Shaping a minibinder against a Rhodobacterales excisionase family protein

The target was an excisionase family DNA binding protein from Rhodobacterales, or possibly one domain of it: MPSQINKTSNKPRTLLTVRQVAELDNCSEKTVRRAIAAGLLEALRVGPGGRLLRIDPAAHAAYRQAQNW

The starting design was a minibinder of 77 residues: SILEKLKELLRRIAREPKLEGLYELLKRKLIEFEKKGKDSDALREMYEEAKRMVENGASAVAIMVRVMNMLKEAMAQ

Structure prediction before any mutation:
């Protein structure tokens, strides 16, 4: 079976922003930030001063699974 | 108890990625499962699987998802 190898240096393109998660979940960015603060949604702090938040799609999926339980 | 061992393992892996909220949810579900007097072999299987995943370097998210799925399957019986 041929594998589609995503050999790319744009790993950040597979991560979601807070805005993108809010759009996917049809909620506010504030709601997403509260989920991160509550420890329901894992986020990475990146960039100067750690002000930027990035969310792995796997962490987002886990968060959605927890909400439907 | 096996429940306490599983809870402590999950608590430890939740600290670094700051997943305390997800841990608390899973903890409550595990306690509910044990209270129903269902199969304690399922809890042992969850604990052993989580341990194997830690030893293999799996992420906290991956471990918690695996345990959640195993618990959902056990609860559906």
């Amino acid at each position: 079976m041929p594998s589609q190898i995503n050999k790319t240096s744009n790993k950040p393109r597979t991560l979601l922003t807070v805005r993108q998660v809010a759009e996917l979940d049809n909620c506010s960015e504030k709601t997403v930030r509260r989920a991160i603060a509550a420890g329901l949604l894992e986020a990475l702090r990146v960039g100067p001063g750690g002000r930027l938040l990035r969310i792995d799609p796997a962490a987002h999926a886990a968060y959605r699974q927890a909400q439907n339980w | 108890s096996i429940l306490e061992k599983l809870k402590e393992l999950l608590r430890r892996i939740a600290r670094e990625p700051k997943l305390e909220g997800l841990y608390e949810l899973l903890k409550r579900k595990l306690i509910e499962f044990e209270k129903k007097g269902k199969d304690s072999d399922a809890l042992r299987e969850m604990y052993e699987e989580a341990k194997r995943m830690v030893e293999n370097g799996a992420s906290a998210v991956a471990i918690m998802v695996r345990v959640m799925n195993m618990l959902k399957e056990a609860m559906a019986q």

The site ran across target residues Ala38 to Glu42, a helix bearing Ala59, Ala62, Gln65 and Ala66, and the terminal Trp69. The binder met it mainly with helices 2 and 4, gathering its Leu25, Leu26, Lys29, Met68, Leu71 and Lys72 around that tryptophan. All structures and binding effects here were computed, and none was measured. Each mutant was made from the current lead, initially the starting design, and compared with it.

1. Changing leucine 22 to methionine and leucine 25 to lysine was predicted to weaken binding greatly. On helix 2, Leu22 had formed a backbone hydrogen bond with target Gly39, while Leu25 lay against target Ala66 and Trp69. The mutant could not be placed reliably. A charge in that nonpolar patch may have been costly, though the two replacements were not separated here.

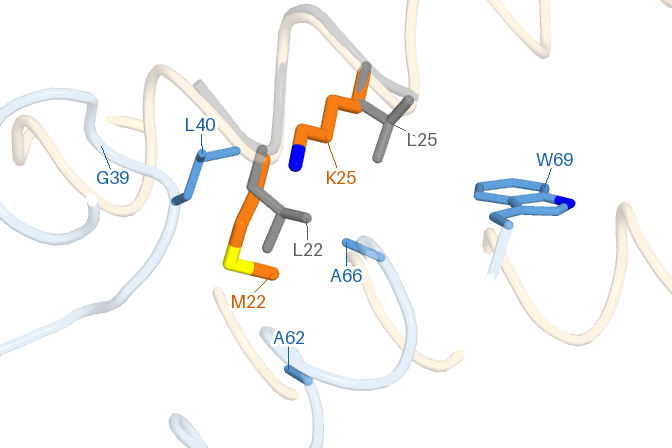
Leucine 22 to methionine and leucine 25 to lysine, overlaid on the earlier pose, with old side chains gray, new ones orange, and target Gly39, Ala66 and Trp69 blue. Throughout, dashed lines are the polar contacts of just the one model drawn; only those that persist from model to model count as bonds in the text.

2. Leucine 26 to histidine, with valine 65 to threonine, was expected to hurt badly. Leu26 had touched target Trp69, and Val65, on helix 4, target Ala62. No dependable pose emerged. Both replacements put polar atoms into nonpolar contacts, so either could have been responsible.

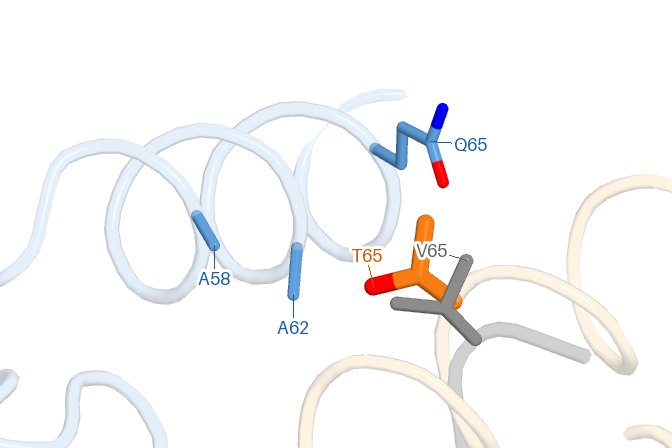
Valine 65 to threonine, with target Ala58, Ala62 and Gln65.

3. Valine 61 to serine, alone, was predicted to impair binding severely. This helix 4 valine had rested against target Glu42 and Ala59, and the mutant's placement was uncertain. In the starting design, the valine's packing may have helped hold the helix on the target.

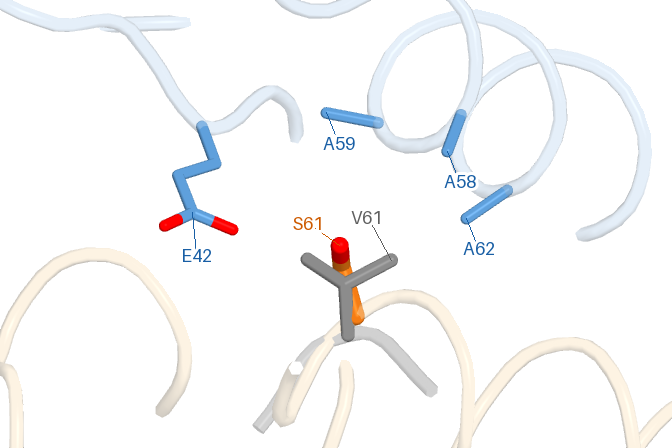
Valine 61 to serine, beside target Glu42, Ala59 and Ala62.

4. Together, arginine 12 to tyrosine and valine 61 to isoleucine were expected to reduce affinity. Position 12, on helix 1, made no lasting target contact with either side chain. Ile61 kept target Ala59 but traded Glu42 for Ala62. Binder Pro17 also left Glu42, and binder Asn69 lost its hydrogen bond to target Gln65, whose backbone bonded to binder Lys72 instead. The extra bulk at 61 may have shifted the fit.

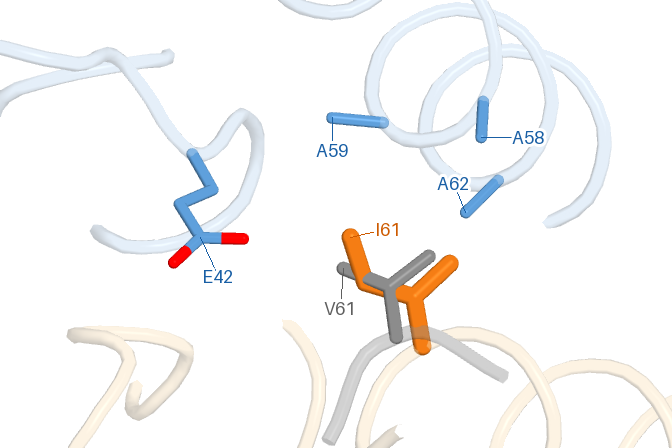
Valine 61 to isoleucine, near target Glu42, Ala59 and Ala62.

5. A mutant with lysine 18 to glutamine and leucine 19 to phenylalanine was predicted to bind more weakly. Lys18, in the loop before helix 2, had only grazed target Gly39. Gln18 leaned on target Glu42, as did Phe19 and the leucine before it. Binder Lys72 gained a hydrogen bond to the target Gln65 backbone, but binder Pro17 and Val61 lost Glu42, and Leu26 lost target Trp69. Those losses perhaps outweighed the gains.

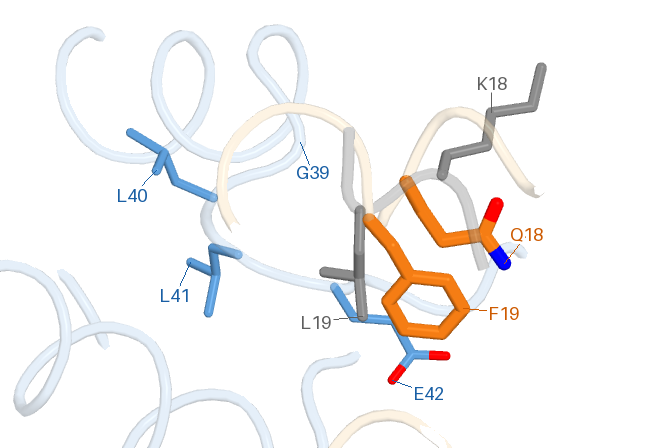
Lysine 18 to glutamine and leucine 19 to phenylalanine, along target Gly39 to Glu42.

6. By itself, leucine 22 to phenylalanine was expected to reduce affinity sharply. No trustworthy pose remained to show whether the backbone bond to target Gly39 survived. Since phenylalanine is also hydrophobic, the likelier problem was the shape of its broad, rigid ring.

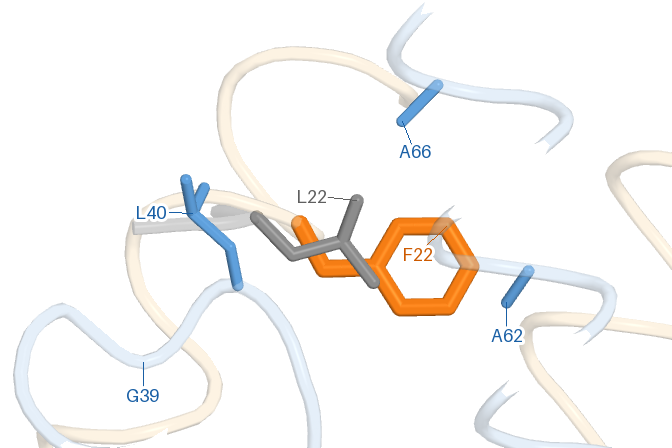
Leucine 22 to phenylalanine, among target Gly39, Leu40, Ala62 and Ala66.

7. Two charge reversals, glutamate 20 to arginine and lysine 72 to glutamate, were predicted to impair binding greatly. Glu20, on helix 2, had just brushed target Ala38 and Gly39, whereas Lys72 lay against target Trp69. An aromatic face generally suits lysine better than glutamate, but the complex was too uncertain to assign a cause.

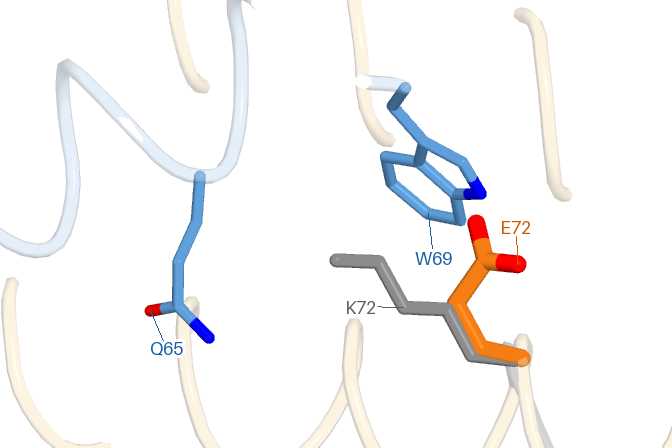
Lysine 72 to glutamate, overlaid on the earlier pose beside target Gln65 and Trp69.

8. Leucine 22 to arginine was expected to hurt severely. Leucine had sat with its backbone bonded to target Gly39, but the arginine mutant found no convincing position. A long, charged side chain was probably hard to accommodate in these largely nonpolar surroundings.

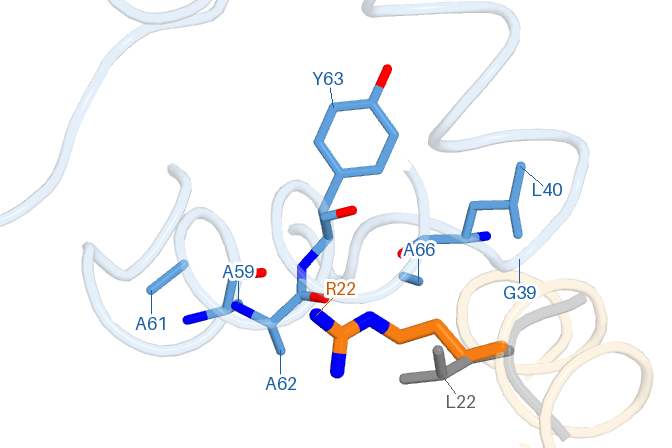
Leucine 22 to arginine, overlaid on the earlier pose among target Gly39, Leu40, Ala62 and Ala66.

9. Pairing lysine 18 to glutamate with valine 61 to isoleucine was predicted to weaken binding drastically. Lys18 had scarcely reached target Gly39, Val61 had met target Glu42 and Ala59, and the new contacts could not be established. An acid near Glu42 may have been repelled, although Ile61 had also featured in the setback of mutant 4.

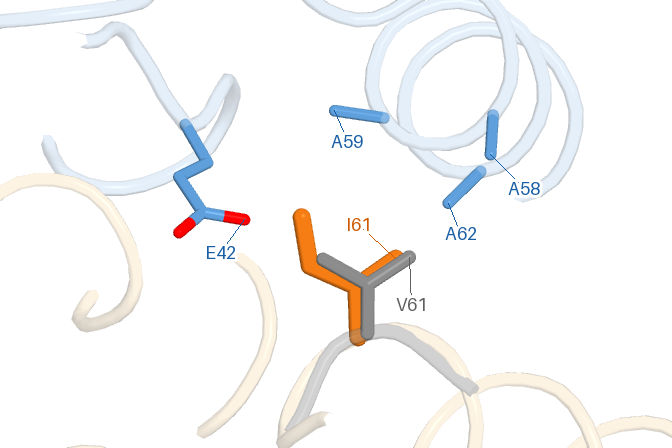
Valine 61 to isoleucine, overlaid on the earlier pose near target Glu42, Ala59 and Ala62.

10. Lysine 18 to glycine, with methionine 68 to isoleucine, was expected to reduce affinity greatly. Lys18 had been marginal at the interface, while Met68 touched target Trp69. The mutant lacked a reliable pose. Glycine may have loosened the loop, or isoleucine, branched close to the backbone, may have fitted the tryptophan poorly.

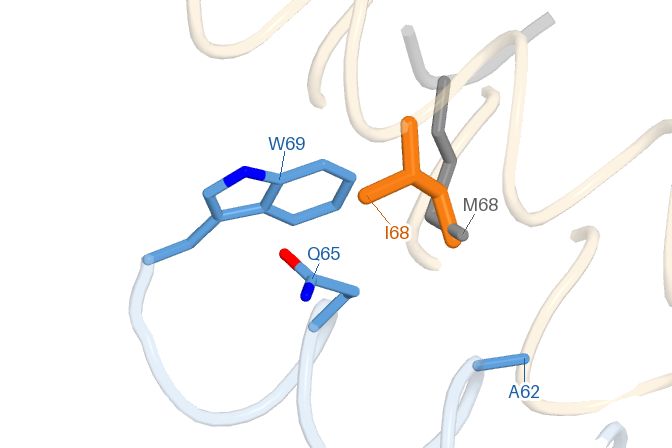
Methionine 68 to isoleucine, with target Ala62, Gln65 and Trp69.

11. Proline 17 to glycine, with methionine 68 to tyrosine, was predicted to improve binding. Gly17, at the end of helix 1, gave up proline's contact with target Glu42, while Tyr68 stayed on target Trp69. Binder Leu22 now reached Trp69 and Leu25 reached target Leu40, though Val61 lost target Glu42 and Ala59, and Lys72 lost Trp69. Aromatic packing was a plausible explanation, but neither replacement was tested alone. Both passed into the current lead.

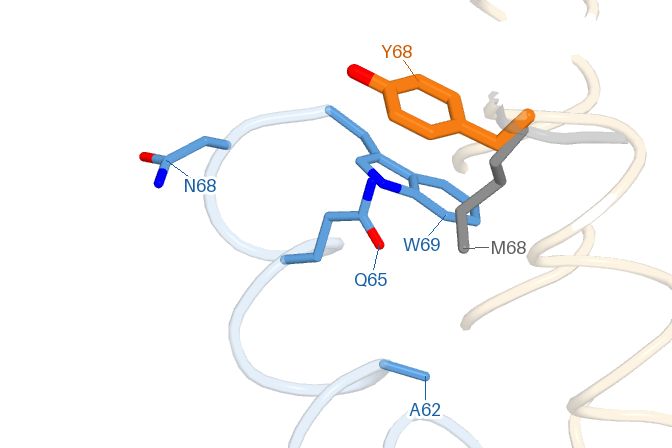
Methionine 68 to tyrosine, with target Ala62, Gln65, Asn68 and Trp69.

12. Combining leucine 22 to serine and asparagine 69 to histidine was expected to hurt greatly. Leu22 had been touching target Trp69 as well as bonding to Gly39, and binder Asn69 had hydrogen bonded to target Gln65. No credible arrangement was found. Serine was probably too small and polar to replace leucine, and histidine may have disturbed the bond to Gln65.

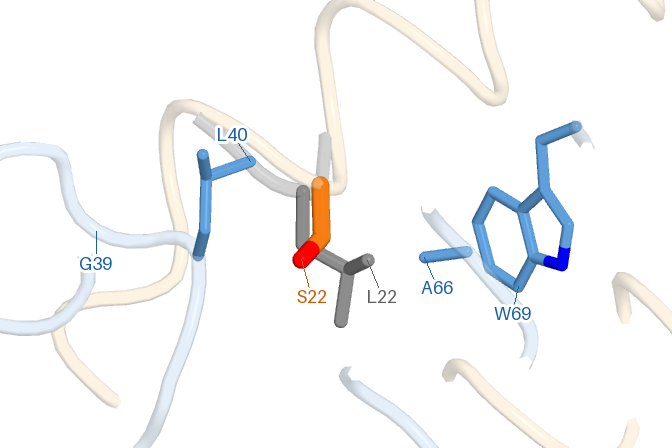
Leucine 22 to serine, overlaid on the earlier pose among target Gly39, Leu40, Ala66 and Trp69.

13. On its own, leucine 22 to methionine was predicted to strengthen binding. Met22 kept the backbone bond to target Gly39 and the contact with Trp69, and added target Ala62 and Ala66. Its flexible, unbranched chain apparently reached further across this nonpolar surface, and it joined the current lead. This cast suspicion on Lys25 in mutant 1, although that mutant also lacked Gly17 and Tyr68.

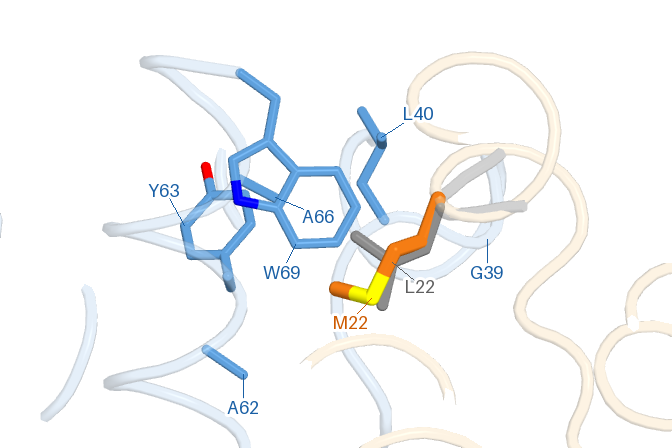
Leucine 22 to methionine, among target Gly39, Ala62, Ala66 and Trp69.

14. Lysine 27 to alanine, with valine 61 to serine, was expected to enhance affinity. Position 27, on helix 2, had no persistent target contact before or after. Val61 had by now only skimmed target Glu42 and Ala62, whereas Ser61 hydrogen bonded to Glu42 through both backbone and side chain and touched target Ala59. Binder Leu19 gained target Leu40, Leu25 lost Leu40 and Ala66, and Lys18 came near the similarly charged target Arg45. Unlike in mutant 3, serine had little valine packing to replace, which may explain the reversal, though Ala27 could have contributed. The current lead took both replacements.

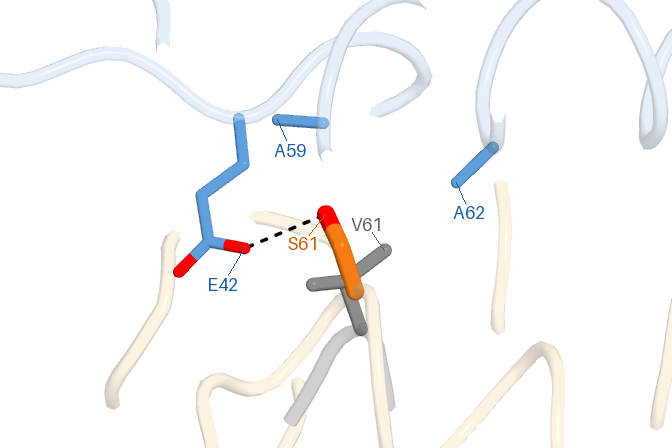
Valine 61 to serine, beside target Glu42, Ala59 and Ala62.

15. Changing valine 65 to alanine and tyrosine 68 to isoleucine was predicted to impair binding severely. Ala65 still touched target Ala62, and Ile68 kept target Trp69 while adding Ala66. Binder Leu71 and Lys72 gained Trp69, Lys72 bonded to the target Gln65 backbone, and Lys18 left target Arg45, but Met22 lost Trp69. These mostly favorable changes explained the result poorly, though the smaller side chains may have packed less snugly.

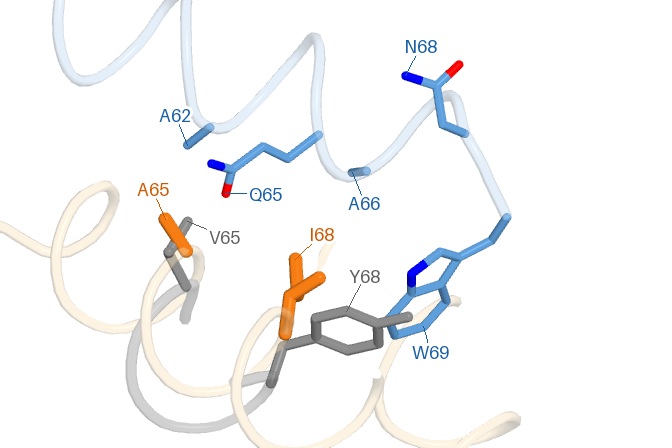
Valine 65 to alanine and tyrosine 68 to isoleucine, facing target Ala62, Ala66 and Trp69.

16. Lysine 18 to glycine, with tyrosine 68 to methionine, was expected to reduce affinity sharply. Gly18 removed the charge near target Arg45 and lightly brushed Ile36 and Gly39. Met68 kept target Trp69 and added Gln65 and Ala66, while binder Asn69 bonded to Gln65 and Lys72 met Trp69. Yet Met22 again lost Trp69, suggesting that Tyr68 had helped hold the tryptophan against it. A looser loop could also have mattered.

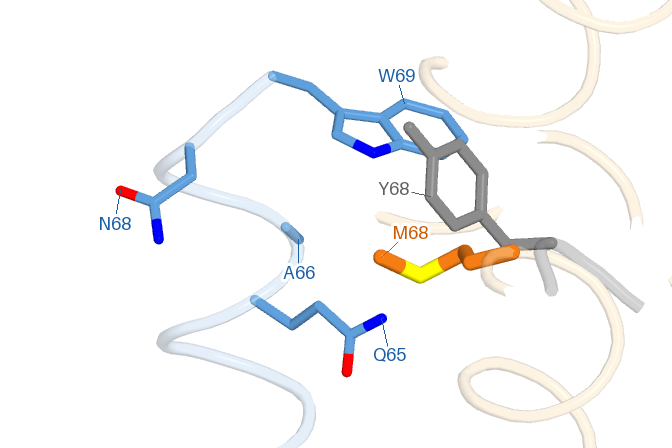
Tyrosine 68 to methionine, with target Gln65, Ala66, Asn68 and Trp69.

The best design overall was mutant 14, predicted to bind far better than the starting design: SILEKLKELLRRIAREGKLEGMYELLARKLIEFEKKGKDSDALREMYEEAKRMVENGASASAIMVRVYNMLKEAMAQ

It carried Gly17, Met22, Ala27, Ser61 and Tyr68, and its interface was modelled with confidence.

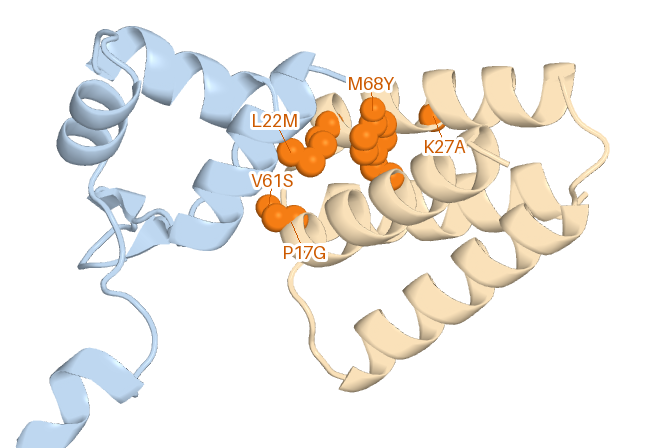
The final complex, with the target pale blue, the binder pale orange, and side chains that differ from the start as orange spheres.

The predictions favored a binder that surrounded target Trp69 with Met22, Leu26, Lys29 and an aromatic Tyr68, while the backbone of Gly21 and Met22 bonded to the target at Ala38 and Gly39. The clearest preference was for a flexible, nonpolar side chain at 22, the only gain traced to a single replacement. Nonpolar Leu19 covered target Leu40 to Glu42, and Val65 covered target Ala62. A small hydrogen bond donor at 61 suited target Glu42, but only alongside the other retained replacements.

The predictions disfavored phenylalanine and arginine at binder position 22. Less certainly, because the replacements came in pairs, they also argued against serine at 22, polar residues at 25, 26 or 65, alanine at 65, isoleucine at 61, and giving up Lys18 or Tyr68. Extra contacts did not ensure better predicted binding when the fit around target Trp69 was disturbed.